# Side-chain swaps in a minibinder against an ATP-grasp domain-containing protein

The target was an ATP-grasp domain-containing protein from Hyphomicrobiales.

Target sequence: MAQSDFVRYSGGMTQDQDIPNNVKRAVEKVLRDRLGPAGFSGADIRADRDVDGDPILLVDVNYNFVDRPISSKITFGLPTEVRKALISLGESRFPQIRHHFNEQQKIAS

Starting binder sequence: SEEEDEEEEEELDKELDDLEEQLEQKVEEVEEAADEDPPIAKKLYKYLIKHVDKEFNELGKKHPGNKPFIKQLRNSIIEFLKLKIKRTSN

Modelled complex:
Amino acid sequence: MAQSDFVRYSGGMTQDQDIPNNVKRAVEKVLRDRLGPAGFSGADIRADRDVDGDPILLVDVNYNFVDRPISSKITFGLPTEVRKALISLGESRFPQIRHHFNEQQKIAS
Amino acid sequence: SEEEDEEEEEELDKELDDLEEQLEQKVEEVEEAADEDPPIAKKLYKYLIKHVDKEFNELGKKHPGNKPFIKQLRNSIIEFLKLKIKRTSN
Repeated sequence: MAQSDFVRYSGGMTQDQDIPNNVKRAVEKVLRDRLGPAGFSGADIRADRDVDGDPILLVDVNYNFVDRPISSKITFGLPTEVRKALISLGESRFPQIRHHFNEQQKIAS
Repeated sequence: SEEEDEEEEEELDKELDDLEEQLEQKVEEVEEAADEDPPIAKKLYKYLIKHVDKEFNELGKKHPGNKPFIKQLRNSIIEFLKLKIKRTSN
């Protein structure tokens, strides 16, 4: 009894930061639709807090290498589109998006 | 109250769209200047990062209820500009 509660830290852990599957799928759809031409290969979406302690969805975006430069413009409207999808599902956490391009990937000028 | 929140969200969306398009245009301008004078690109991107930080901080003051999101959008853009600096060094 006590070890089960202790293992879970039922009063002290940040509550299970699970992200509903529909939220994950909606975020992934936005990413795939916008980033498909750039080689989008998937995303890891986790609940987290930023350095100020604000709750966020940390979105790590992964890419396949594409043998052409990727436009720098692919990133600028993306968090706004993701947030619109989150709001429509009642998800109040804000997205922080990190891009993990292949180290050899060229980014167009 | 819900009508007022909806109007504020629409205004914020328009301001964000305008700012993001402005920044895309400024990135194009930096990249064109860098094609003509490659060593200056890193300096120009650093100035653009400071501009982004300033503009988004001001936008956050206009929309305090959305300040955490505006901060995360700023961070995302700055992270990408830092990537451009890193790629330009090679």

All structures and binding outcomes here were predicted by computation, and none was measured.

## 1. D13E+E24K+F69L

The starting design was the first template, meaning the best design so far, on which each mutant was built. This mutant changed D13 and E24 in binder helix 1 and F69 in helix 3. Their contacts were unknown, since the template had no reliable placement on the target.

Of the two, the template was the better predicted binder, and it was kept. The mutant could not be placed reliably either, so no contact explained the difference.

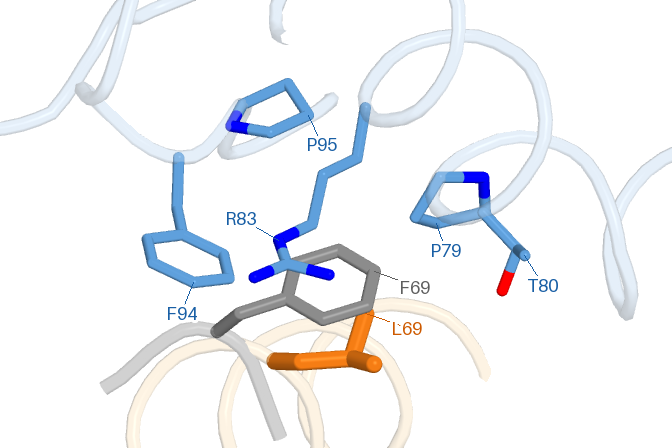
F69L is shown near target P79, T80, R83 and F94, with the old side chain gray, the new one orange and target residues blue. Only one of the repeated predictions is pictured each time, with dashes for its possible hydrogen bonds; the text counts only contacts that most of the models share.

## 2. F69Y+E79A

In helix 3, F69 gained a hydroxyl and E79 lost its acidic group. Neither had known target partners.

The mutant showed a loss in predicted affinity relative to the template and was dropped. Its position on the target was uncertain, leaving the cause open.

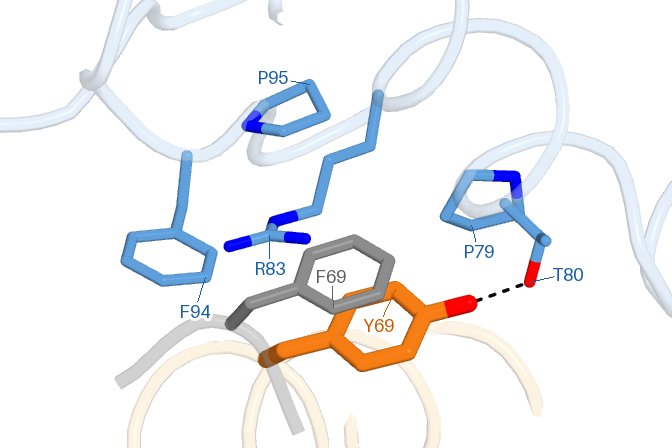
F69Y is shown with target P79, T80, R83, F94 and P95.

## 3. K71H+L83K

These helix 3 swaps replaced K71 with a shorter, mostly neutral histidine and put a charge at hydrophobic L83. What the old residues touched could not be assigned.

The computed effect on binding was unfavorable, and the template stayed. No dependable complex emerged to show which swap mattered.

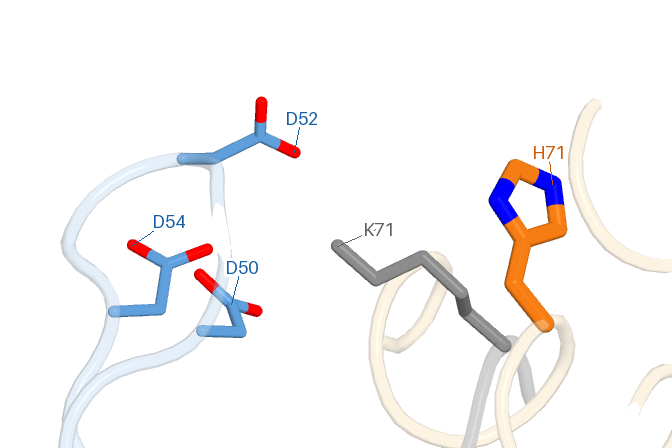
K71H is shown with target D50, D52 and D54.

## 4. E28S+F80G+R87K

E28 in helix 1 became serine, while F80 and R87 in helix 3 became glycine and lysine. None had established contacts.

The template was predicted to bind better than this mutant and was retained. The binding mode remained unresolved. Glycine in place of a large aromatic residue may have weakened the helix, but that swap was not tested alone.

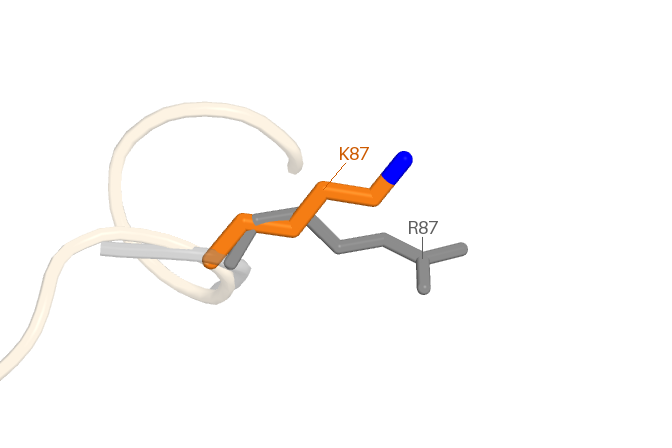
R87K is shown with the old binder laid onto the new pose and no target residue close enough to draw.

## 5. E20N+E24K

Two glutamates a turn apart in helix 1, both without known partners, became a neutral amide and a lysine.

Modelled affinity fell relative to the template, so neither swap was kept. That side of the helix became less acidic, but without a trustworthy complex the loss could not be traced to an interaction.

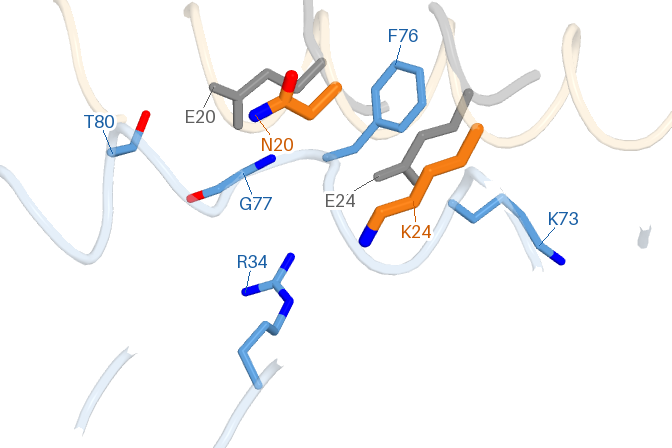
E20N+E24K is shown with target R34, K73, F76, G77 and T80.

## 6. E20R+I77F+R87N

This mutant reversed the charge of E20 in helix 1, and in helix 3 it enlarged I77 and neutralized R87. The old residues' contacts were undetermined.

The swaps had an unfavorable predicted effect on binding and were discarded. The mutant found no convincing position on the target, and the reason stayed unclear.

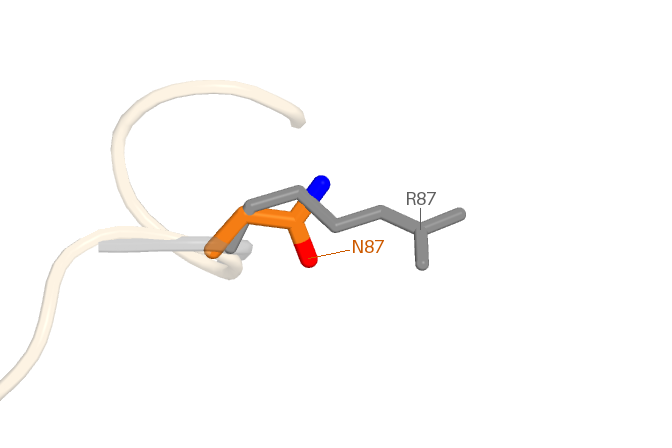
R87N is shown with the old binder overlaid on the new pose, with no target residue near enough to appear.

## 7. L16G+E31Q

In helix 1, L16 lost its side chain and E31 became its neutral amide counterpart. Neither had an identifiable target partner.

Between mutant and template, the prediction favored the template, which stayed. There were no reliable contacts to interpret, although a glycine within the helix could have reduced its stability.

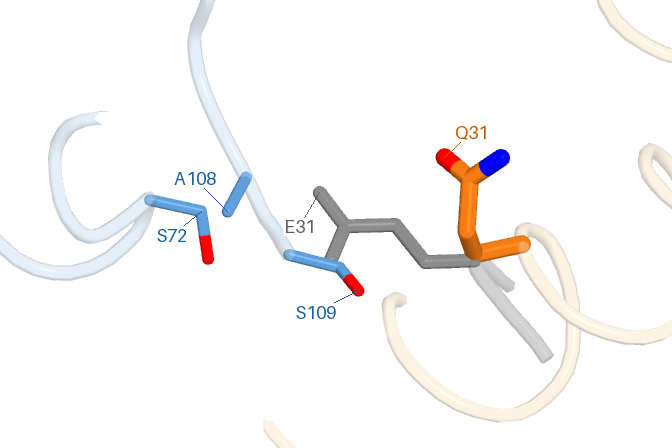
E31Q is shown with target S72, A108 and S109.

## 8. P68T+F69L

Two neighbors early in helix 3 changed, P68 to threonine and F69 to leucine. Their earlier contacts were unknown.

The binder showed a large gain in predicted affinity, and this mutant became the template. It now had a well-defined position, with T68 against target D54 and L69 against target R83 and F94.

Leucine may have fitted between the target's aromatic ring and arginine chain better than phenylalanine, while threonine offered a small polar group beside an aspartate. F69L had also appeared in the unsuccessful mutant 1, so either P68T was important or the other swaps there had masked a benefit.

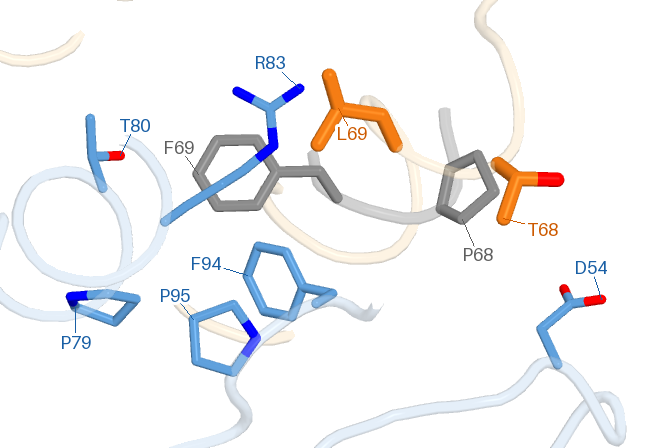
P68T+F69L is shown with target D54, P79, T80, R83, F94 and P95.

## 9. E28W+A41Q+K71I

Each helix received one swap. In the template, E28 in helix 1 lay against target K73, A41 in helix 2 grazed target S109, and K71 in helix 3 formed a salt bridge with target D52.

The modelled effect on binding was strongly unfavorable, and the template was kept. The mutant no longer had a reliable placement. Isoleucine could not preserve the salt bridge and tryptophan may have been too bulky beside target K73, though their effects could not be separated.

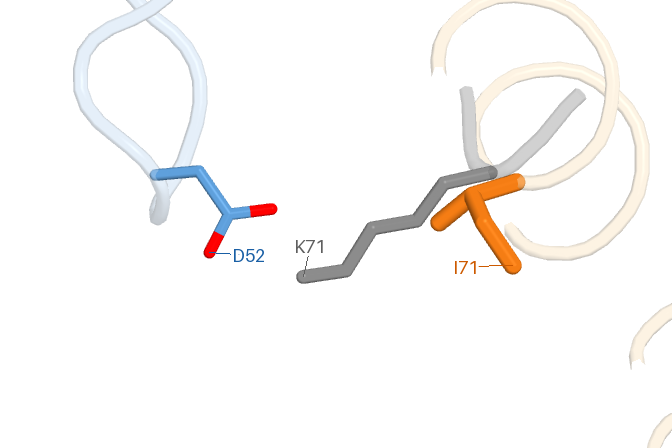
K71I is shown with target D52.

## 10. E20D+E31D

Two helix 1 glutamates were each shortened by one carbon. E20 had rested against target T80 and hydrogen-bonded to it. E31 had hydrogen-bonded to target S72 and touched target A108 and S109.

The template was by far the better predicted binder and remained in place. D20 only brushed target F76, G77 and T80, without the hydrogen bond. D31 held on to target S72 and A108 but lost S109. Elsewhere, binder E24 met target K73, and binder K84 moved a hydrogen bond from the backbone of target A108 to that of I107. Since charge was unchanged, shorter reach was a likely cause, most visibly at position 20.

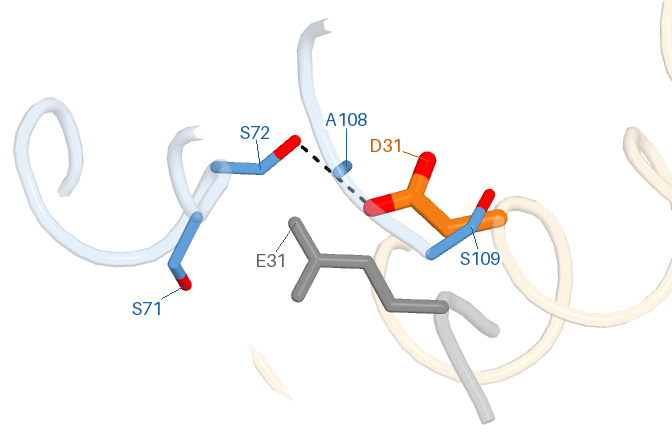
E31D is shown with target S71, S72, A108 and S109.

## 11. E24L+K84V

Two charged residues became hydrophobic. E24 in helix 1 had leaned on target F76, and K84 in helix 3 had hydrogen-bonded to target S72 and the backbone of target A108.

Predicted affinity was about level with the template, and the swaps were not carried forward. L24 contacted target K73 and F76, whereas V84 only skimmed target S72, I107 and A108. Binder L83 gained contact with target I107, and binder R87 hydrogen-bonded to the backbone of target F101 and E103, while binder E31 lost target S109. The new interactions may have offset the lysine's lost hydrogen bonds.

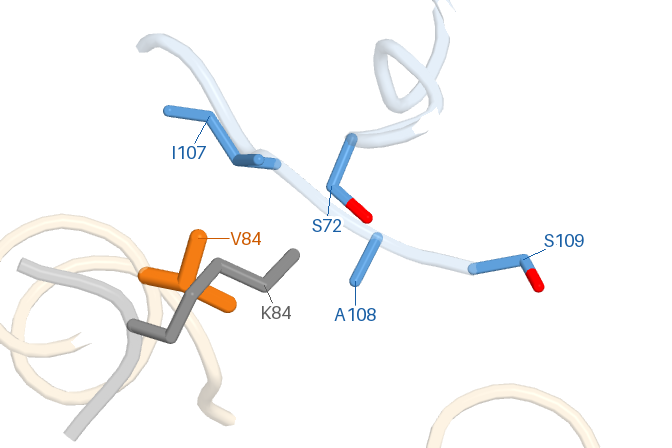
K84V is shown with target S72, I107, A108 and S109.

## 12. E24K+E28M+N66F

In helix 1, E24 had touched target F76 and E28 had touched target K73. N66, in the loop before helix 3, had made no consistent contact.

The predicted effect on binding was favorable. This mutant became the template, adding its swaps to P68T+F69L. K24 lay along target K73 and F76, M28 rested on target K73, and F66 had no stable partner. Binder E31 gained target S71 but left A108 and S109, binder R87 settled against target F101 and E103, and binder K84 lost its bond to the backbone of target A108.

The long chains of lysine and methionine may have suited the nonpolar parts of target K73 and F76. No swap could be credited alone, and E24K had also been part of losing mutants 1 and 5 on the starting design.

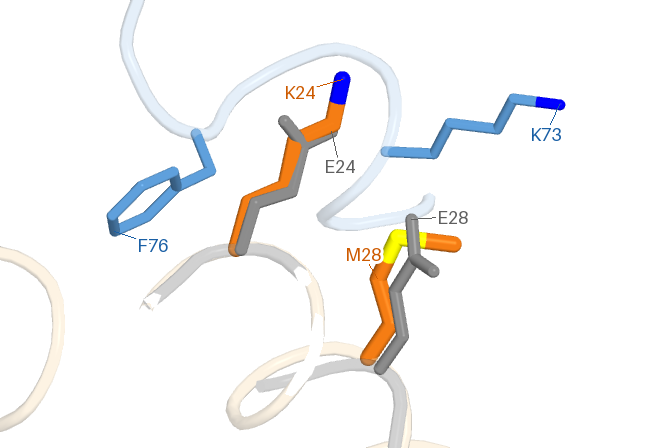
E24K+E28M is shown with target K73 and F76.

## 13. E20D+R87Q

E20 in helix 1 had hydrogen-bonded to target T80. R87, late in helix 3, had lain against target F101 and E103 and formed a salt bridge with the latter.

Computed affinity dropped sharply relative to the template, which was retained. D20 made only glancing contact with target F76 and T80, Q87 touched target I107 instead of the arginine's partners, and binder E31 lost target S71. Losing polar anchors on both helices was a plausible cause. As in mutant 10, aspartate seemed too short to bond with target T80.

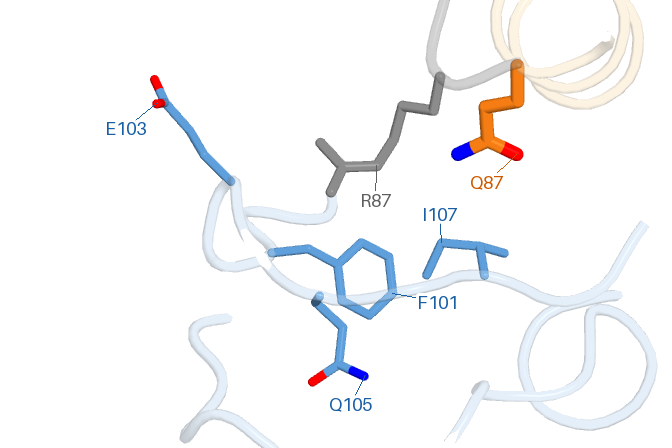
R87Q is shown with target F101, E103, Q105 and I107.

## 14. E31N+S76E

E31 in helix 1 had sat against target S71 and S72, hydrogen-bonding to the side chain and backbone of S72. S76 in helix 3 had touched target F94.

The expected effect on binding was highly unfavorable, and the swaps were dropped. The mutant could not be positioned with confidence. Asparagine may have lacked the reach or charge to engage target S72, and glutamate may have forced bulk and charge against target F94.

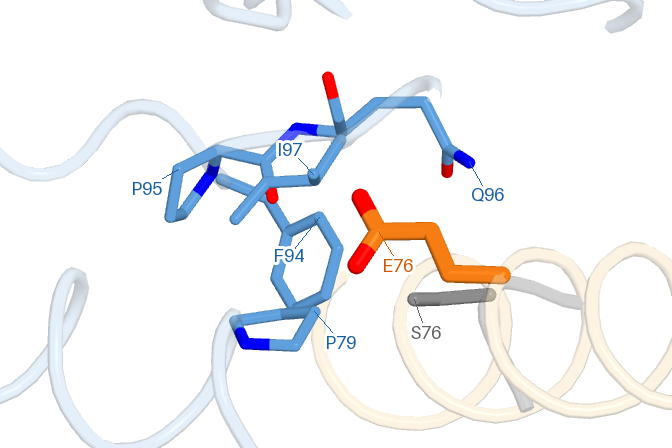
S76E is shown with the mutant laid onto the earlier design's pose, near target P79, F94, P95, Q96 and I97.

## 15. E31G+Q72N

E31, the helix 1 partner of target S71 and S72, lost its side chain, and Q72 in helix 3 was shortened. Q72 had hydrogen-bonded to target D50 and the backbone of target P55 while touching target F94.

Of the two designs, the template was predicted to bind far better, and it stayed. N72 still touched target F94 but lost the hydrogen bonds, and G31 bonded through its backbone to target S109. Binder K84 and R87 gained bonds to the backbone of target A108 and Q105, respectively, and R87 met target I107. Binder K24, S76 and L83 parted from target K73, F94 and F101, respectively. These scattered changes suggested that the binder had shifted once its longer polar side chains were gone.

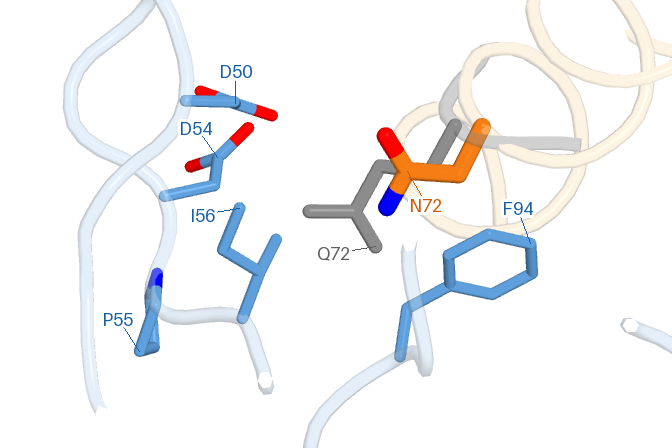
Q72N is shown with target D50, D54, P55, I56 and F94.

## 16. L69I+R87P

Both swaps lay in helix 3. L69 had contacted target R83 and F94, while R87 had touched target F101 and paired with target E103.

The mutant lost predicted affinity relative to the template and was not adopted. I69 kept the leucine's partners, but P87 made no lasting contact. Binder K24 also lost target K73, and binder E31 lost target S71. The missing salt bridge, perhaps with a helix end distorted by proline, was the likelier cause, although a cost from isoleucine could not be excluded.

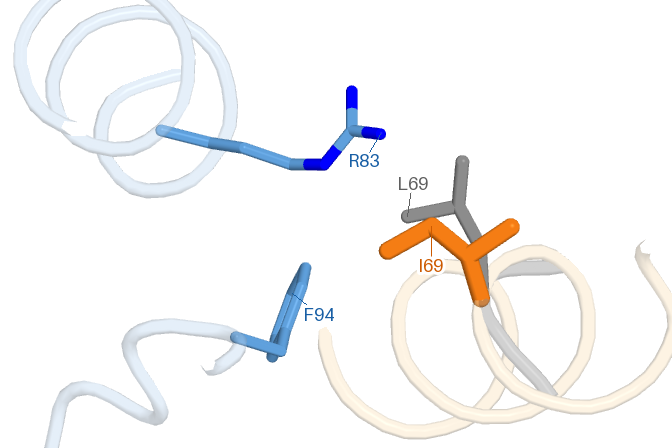
L69I is shown with target R83 and F94.

## The best design and what the predictions favored

Mutant 12 was the best overall. It carried E24K+E28M+N66F+P68T+F69L and was predicted to bind far better than the start, with a confidently modelled interface.

Final binder sequence: SEEEDEEEEEELDKELDDLEEQLKQKVMEVEEAADEDPPIAKKLYKYLIKHVDKEFNELGKKHPGFKTLIKQLRNSIIEFLKLKIKRTSN

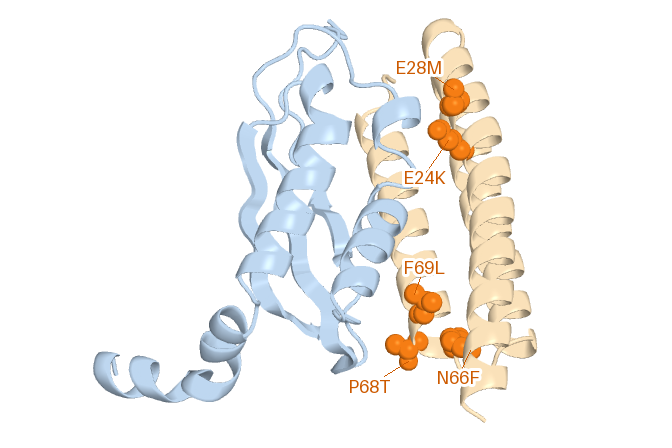
The whole final complex is shown with the target pale blue, the binder pale orange and the side chains that differ from the start as orange spheres.

The predictions favored a binder whose helices 1 and 3 covered the target's phenylalanines with largely nonpolar surfaces. Binder L23, K24, V27, I77 and F80 gathered around target F76, with F80 also reaching target S72, T75 and H99. Binder L69, Q72, L73 and the small S76 met target F94, and binder L83 and R87 covered target F101. Long, flexible K24 and M28 lay against target K73, and T68 sat beside target D54.

Around that core, the favored polar side chains were long. Binder E20 reached target T80, binder E31 reached target S72, and binder Q72 reached target D50 and P55. Salt bridges joined binder D17 to target K84, binder K71 to the acidic patch of target D50, D52 and D54, and binder R87 to target E103. Binder K84 also bonded to target S72 but appeared replaceable, at least alongside E24L.

Every mutant combined swaps, so preferences at single positions remained inferences. Within that limit, the predictions favored keeping T68 and L69 together and avoiding shorter side chains at binder positions 20, 31 and 72, loss of positive charge at 71 or 87, a bulky ring at 28, an acid at 76, and new glycines or prolines in the contacting helices.